# Fitting a helical minibinder to a leucine-rich repeat protein

How can a small protein grip a surface where charged side chains, which favor water, lie among exposed aromatic rings? That is the problem posed by this loop-built site on a BspA family leucine-rich repeat surface protein from Bacilli.

Target sequence: MTDMSYMFDACSGLQTLDVSNFETSQVTDMSSMFDACSGLQTLDVSNFDTSQVTNMRGMFFLCTGLQTLDVSNFDTSQVTDMNNMFAGCKALQTLDLSNFNTNQVTDMAGMFSSCDKIQTVNVSNFDTSQVTNMRGMFSHCWELQALDVTKFDTSKVTDMSDMFYGCKELQTLDVSNFDTSQVIYMSDMFGEC

Starting 63-residue binder: MEKILKILKSAKPKSKDEVDDEIIKIYLEMRKKYGPEKFKKAGSDFEYELLKAREEVIEEIEK

Backbone model:
């Protein structure tokens, strides 16, 4: 099986889901696999082999009840799309992405949008040199207190609109290294901060 | 987004949780209506507009 996109989409009534026997080694598309699984408070994906996955767009979009999520086993080295990957995970308080390899990612729009409860997320290991879209990447991270984006390469980014909109608790933000020469859309980038 | 905002405001949600209940309903109806293949192509703009409407209504409630 190479396509698991939308496999459990809209399973809003499910409170538990066991995927421990899934064979994922040939899967290339996991986009929206668990989108709108709003009843899940936990999800164990530790058995997933993501080494062939290129698309993780919206994989956990609107998983509004998830309180923890361990993706430390993910191999993201072939991933090109992380658009909305964790958008709407409003109950998630921590997220360890230290094992993510983002050097082929082109789209990070909305990746952490409406993660209402996250107080920190470490993105200092992210390679953003191929990213073209950062629209709303951290929009409405209501409780985000610190964020280090000084390592971001924004030289290919065309859309930064809403990137930090609504980060009401963020006291400092250093964007002095941002290259805006290719940016077309920048509206409300710092609105309601 | 005007259509999403109209639907969301007509439900008269009183809290963040009620807003998110309506957001889930709106998303699920759209997924039923258009199927995954059609939604895959246009979905990122819809998802962006959906969350933007969510945030606007939550801000109105918290004023």

Structures and binding changes here are computed rather than measured, reflecting how a model rates each variant's interface. Every replacement is made in the binder and compared with the parent sequence, the best design so far.

## Leu28Phe/Lys40Gly

What follows from enlarging a helix 2 side chain and removing one from helix 3?

Prediction: The variant ranks lower. Phe28 meets target Ala10, as leucine did. Gly40 trades lysine's contacts with target Ser5, Tyr6 and Asp29 for a backbone hydrogen bond to Arg57. Either replacement could be responsible.

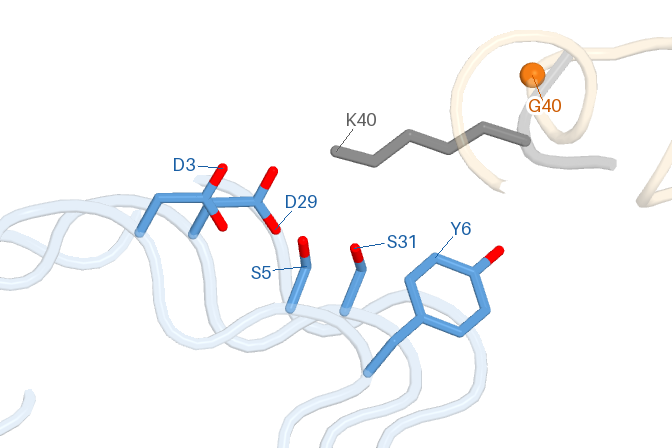
Lys40Gly near target Ser5, Tyr6 and Asp29, with the old side chain gray, the new orange and target residues blue. In every panel, a dashed line is a polar contact in that particular model; the description keeps to bonds found in a majority of the models.

## Lys40Thr

What about threonine at position 40 instead?

Prediction: The replacement is tolerated, with no gain. Threonine loses the same contacts and only grazes target Arg57, so the lysine's interactions appear dispensable.

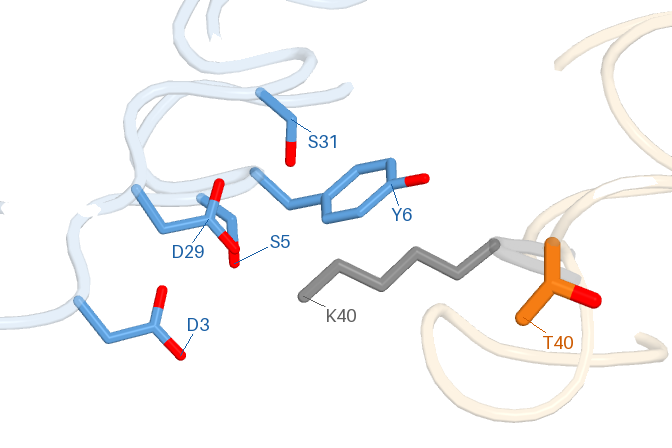
Lys40Thr with target Ser5, Tyr6 and Asp29.

## Tyr34Leu/Ser44Pro

How do leucine in helix 2 and proline in helix 3 fare?

Prediction: The pair is expected to improve binding and enters the parent sequence. Position 34 has no lasting target contact before or after. Pro44 rests against target Arg57, which serine only brushed. Its ring may supply useful packing, though neither replacement is tested alone.

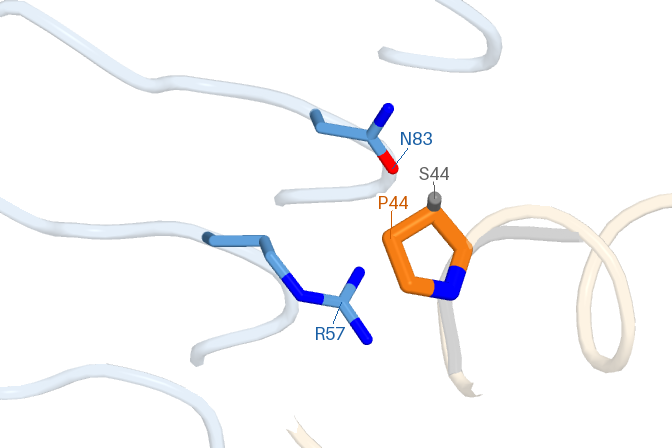
Ser44Pro with target Arg57 and Asn83.

## Leu28Asn

Does polarity matter at position 28 in helix 2?

Prediction: The variant ranks about level, and leucine stays. Asparagine also lies against target Ala10, suggesting that a similarly sized polar group can serve in this background.

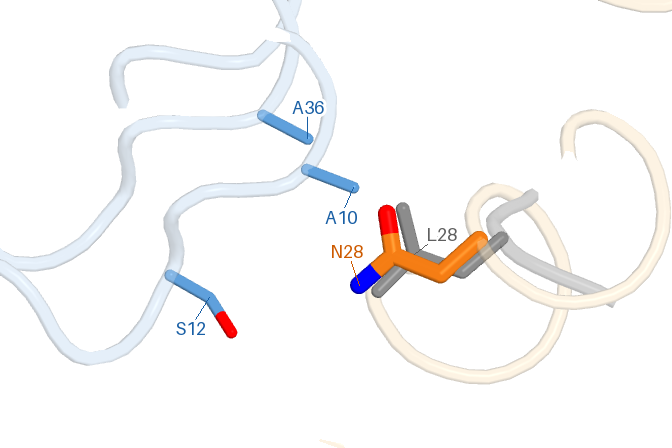
Leu28Asn with target Ala10, Ser12 and Ala36.

## Lys16Trp

What does an aromatic side chain do at position 16 in helix 2?

Prediction: This variant is expected to be a stronger binder and becomes the parent sequence. Lysine hardly reached target Lys90 and Asp116, whereas tryptophan packs against Asp116 and Trp142. Its broad ring plausibly shields the target's own tryptophan from water.

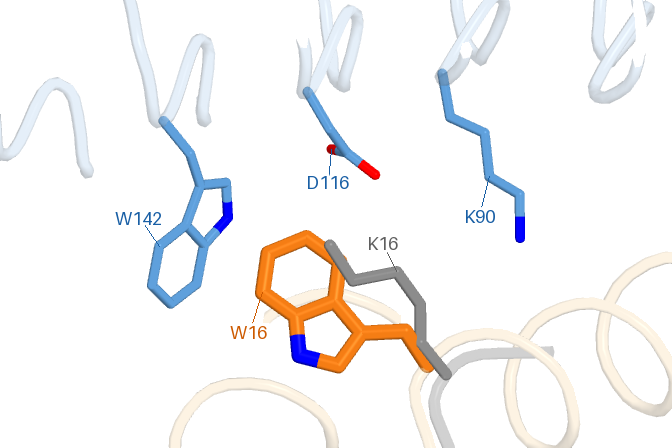
Lys16Trp with target Lys90, Asp116 and Trp142.

## Trp16Arg

How does arginine compare at that position?

Prediction: The ranking is essentially unchanged, and Trp16 remains. Arginine still covers target Trp142, while forming a salt bridge with Asp116 and a backbone hydrogen bond to Lys90. Its flat, charged tip may substitute for the ring.

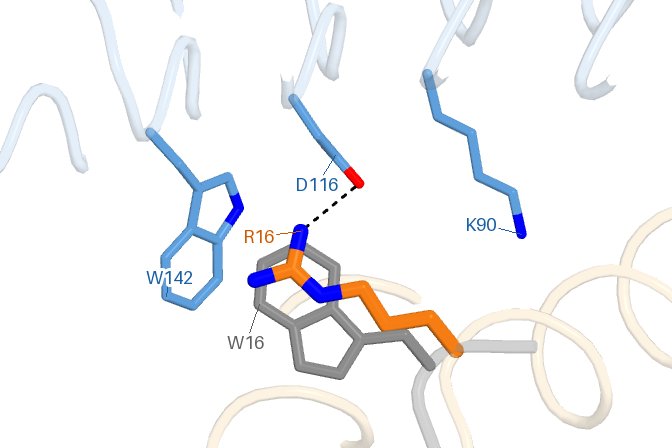
Trp16Arg with target Lys90, Asp116 and Trp142.

## Glu47Asp/Ile58Met

What happens when helix 3 receives a shorter acid and an unbranched hydrophobic residue?

Prediction: The variant is expected to bind far worse. Asp47 keeps target Phe61 but loses glutamate's salt bridge to Arg57 and hydrogen bond to Asn84, presumably for lack of reach. Met58 gives up isoleucine's packing on target Trp142 and merely skims His140. Both losses could contribute.

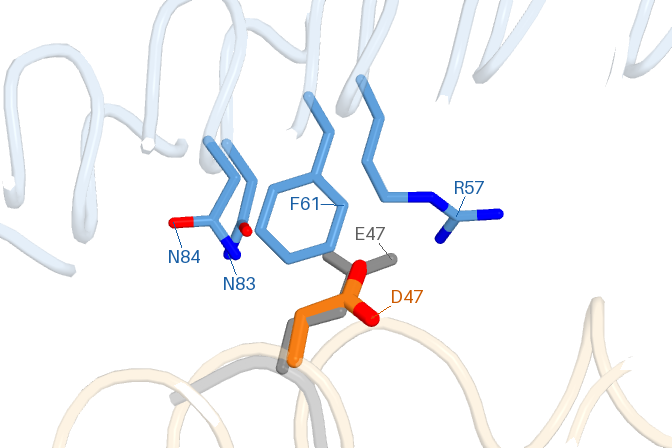
Glu47Asp with target Arg57, Phe61 and Asn84.

## Trp16Lys/Asp17Glu

What if lysine returns to position 16 beside a longer acid?

Prediction: Together they are expected to impair binding. Lys16 touches target Trp142 but loses the packing on Asp116, and Glu17 lacks aspartate's salt bridge to target Lys90. Lysine already ranked below tryptophan, so the acid's share is uncertain.

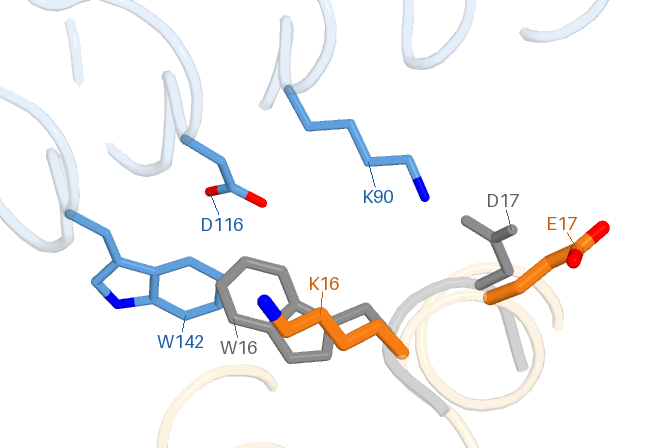
Trp16Lys/Asp17Glu with target Lys90, Asp116 and Trp142.

## Gly43Ala/Tyr48His

How does helix 3 respond to an added methyl group and a smaller ring?

Prediction: The variant ranks higher, and both replacements join the parent sequence. Ala43, like glycine, scarcely meets the target. His48 keeps tyrosine's packing on target Arg135 but loses its contacts with Asp162, including a hydrogen bond. These contacts do not explain the gain, although alanine may steady the helix.

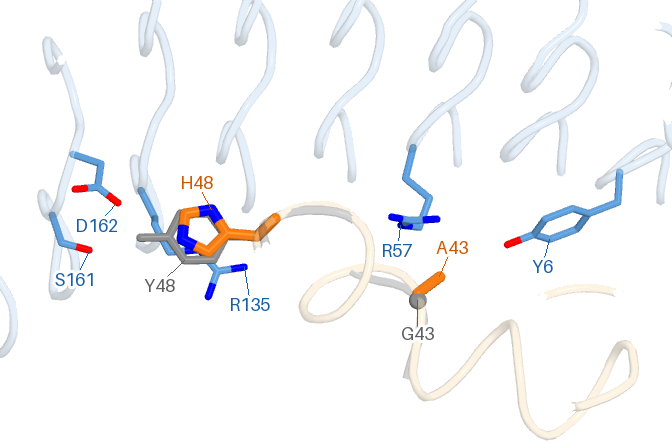
Gly43Ala/Tyr48His with target Tyr6, Arg57, Arg135 and Asp162.

## Trp16Lys/His48Tyr

What comes of restoring the starting residues at positions 16 and 48?

Prediction: A weaker binder is expected. Tyr48 regains its hydrogen bond to target Asp162, and Lys16 pairs with Asp116 but leaves Trp142. The polar bonds apparently fail to compensate, perhaps because aromatic packing is lost.

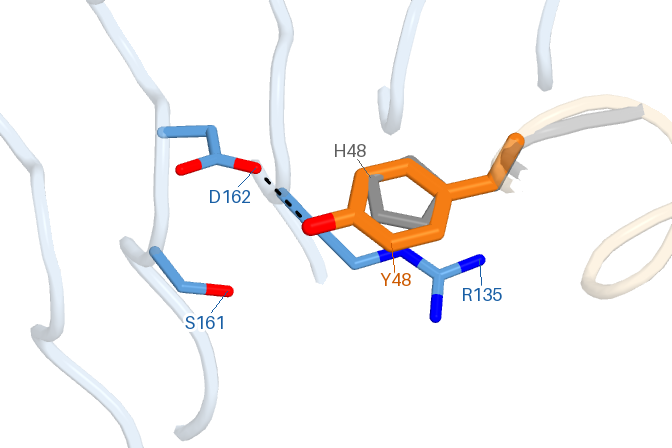
His48Tyr with target Arg135 and Asp162.

## Trp16Arg

How does arginine fare now that Ala43 and His48 are present?

Prediction: This time it ranks lower. Arg16 again pairs with target Asp116 and lies on Trp142, but lacks the earlier backbone bond to Lys90. Binder Ile24 and Leu28 also lose some packing. Arginine's suitability seems to depend on the surrounding sequence.

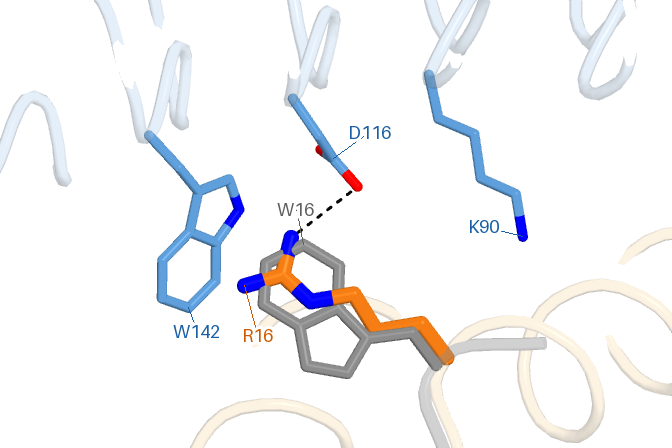
Trp16Arg with target Lys90, Asp116 and Trp142.

## Leu28Asn/Pro36Ile

What results from asparagine in helix 2 and isoleucine in helix 3?

Prediction: The combination is expected to be damaging. Asn28 exchanges packing on target Ala10 and Ala36 for a hydrogen bond to Ser12. Ile36 reaches target Tyr6, where proline had no steady contact. Nearby, binder Arg31 loses its salt bridge to target Asp35, which may outweigh these additions.

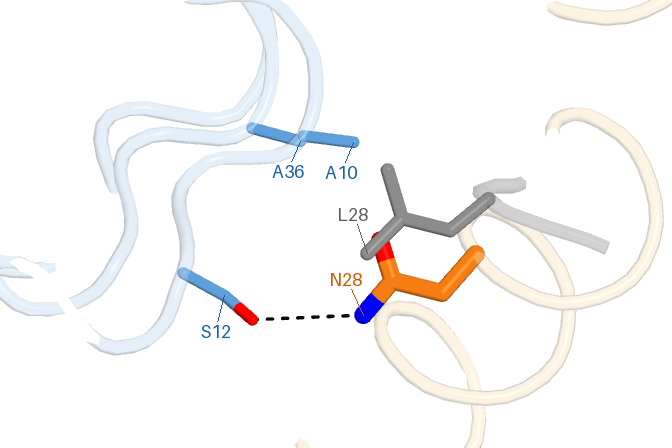
Leu28Asn with target Ala10, Ser12 and Ala36.

## Glu55Gly

What is the effect of removing this helix 3 side chain?

Prediction: Glycine is tolerated without advantage, so Glu55 stays. Hydrogen bonds to target Ser114 and Trp142 disappear, along with packing on His140. Glutamate also sat near the negative target Asp116, so relief from repulsion may offset those losses.

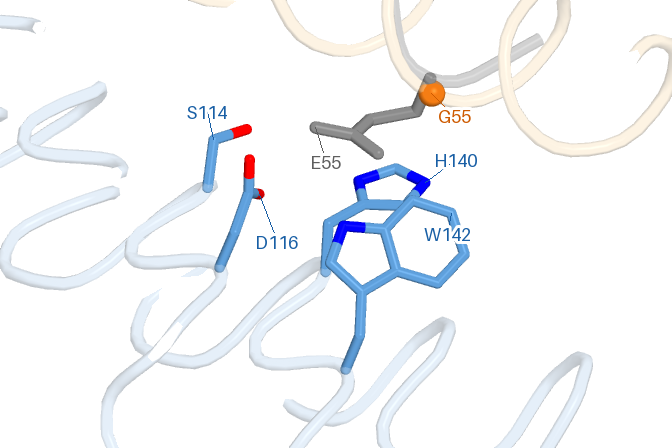
Glu55Gly with target Ser114, Asp116, His140 and Trp142.

## Lys14Gln/Leu28Asn

What if Asn28 accompanies a glutamine in the binder's loop?

Prediction: The variant is expected to bind worse. Neither residue at position 14 holds a target contact. Asn28 keeps target Ala10 but loses Ala36, and binder Arg31 again separates from target Asp35. Leucine may support this patch in the current parent sequence, although asparagine alone was tolerated earlier.

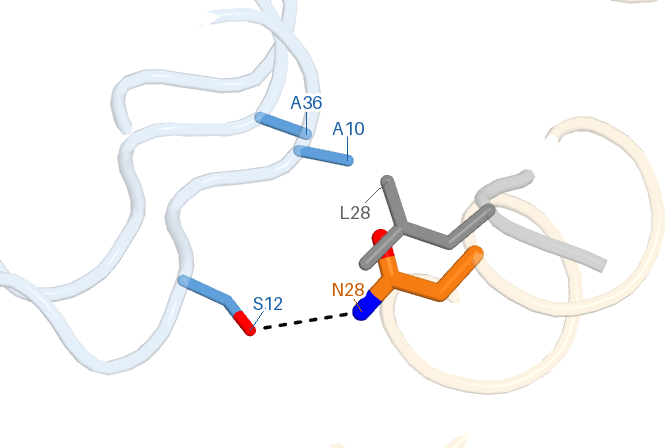
Leu28Asn with target Ala10, Ser12 and Ala36.

## Trp16Arg/Glu55Ala

How does Arg16 behave alongside alanine in helix 3?

Prediction: The ranking holds about steady, leaving the parent sequence in place. Arg16 contacts target Asp116 and Trp142 but approaches the positive Lys117. Ala55 packs against target His140 and Trp142, shedding glutamate's hydrogen bonds and repulsion. Since Arg16 alone ranked lower, alanine appears to compensate.

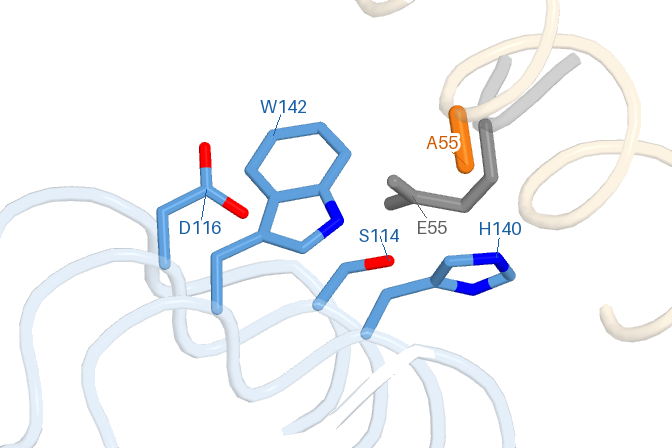
Glu55Ala with target Ser114, Asp116, His140 and Trp142.

## Leu28Phe/Arg31Trp

What do two aromatic replacements do in helix 2?

Prediction: The variant ranks far lower. Phe28 keeps target Ala10 and swaps Ala36 for Ser12. Trp31 hydrogen-bonds to target Asp9, but arginine's salt bridges to Asp9 and Asp35 vanish, as does its packing on Tyr6. Leaving those acids without a positive partner is a likely cost, though Phe28 may contribute.

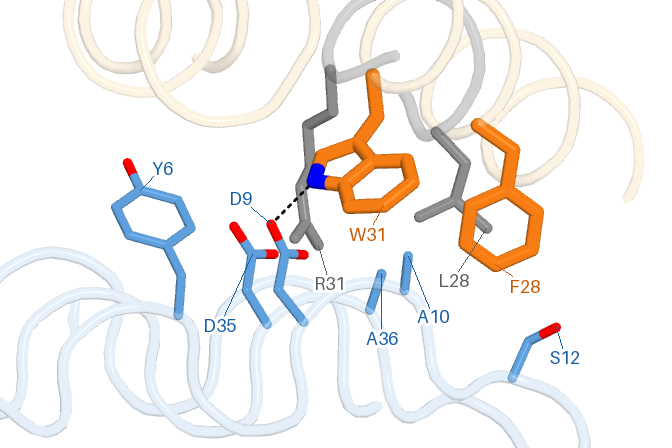
Leu28Phe/Arg31Trp with target Tyr6, Asp9, Ala10 and Asp35.

## What this target wants from a binder

The best design carries Lys16Trp/Tyr34Leu/Gly43Ala/Ser44Pro/Tyr48His. It ranks far above the start, with a confidently predicted interface.

Final sequence: MEKILKILKSAKPKSWDEVDDEIIKIYLEMRKKLGPEKFKKAAPDFEHELLKAREEVIEEIEK

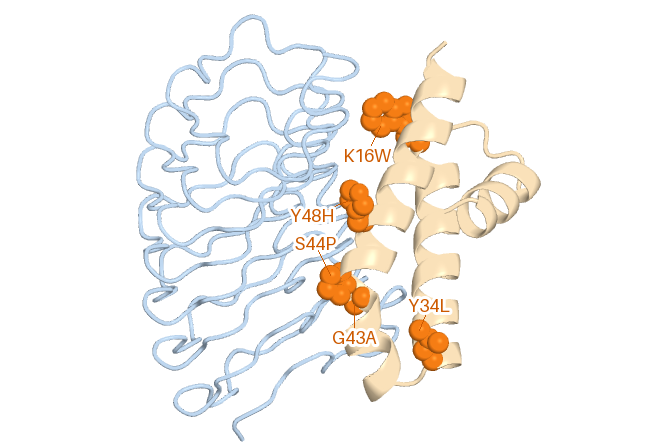
The final complex, with the target pale blue, the binder pale orange and side chains that differ from the start as orange spheres.

On helix 2, the predictions favor a broad side chain at position 16 against target Trp142, with tryptophan more dependable than arginine or lysine. They also favor keeping Asp17 opposite target Lys90, Leu28 over target Ala10 and Ala36, and the positive Arg31 between target Asp9 and Asp35.

On helix 3, they favor the long acid Glu47 reaching target Arg57 and Asn84, and the branched, hydrophobic Ile58 against target Trp142. Pro44 and His48 rest on target arginines, though each arrived with another replacement. Binder Ile23, Tyr27 and Leu51 cover the hydrophobic patch at target Phe61 and Leu62, but are never varied. Positions 40 and 55 tolerate smaller, uncharged residues.

The combinations to avoid most are those that shorten Glu47 while replacing Ile58, or put aromatic rings at both 28 and 31. Overall, the predictions favor covering the target's rings and matching its charges with side chains of the right reach, while an extra hydrogen bond is no guarantee of a higher rank.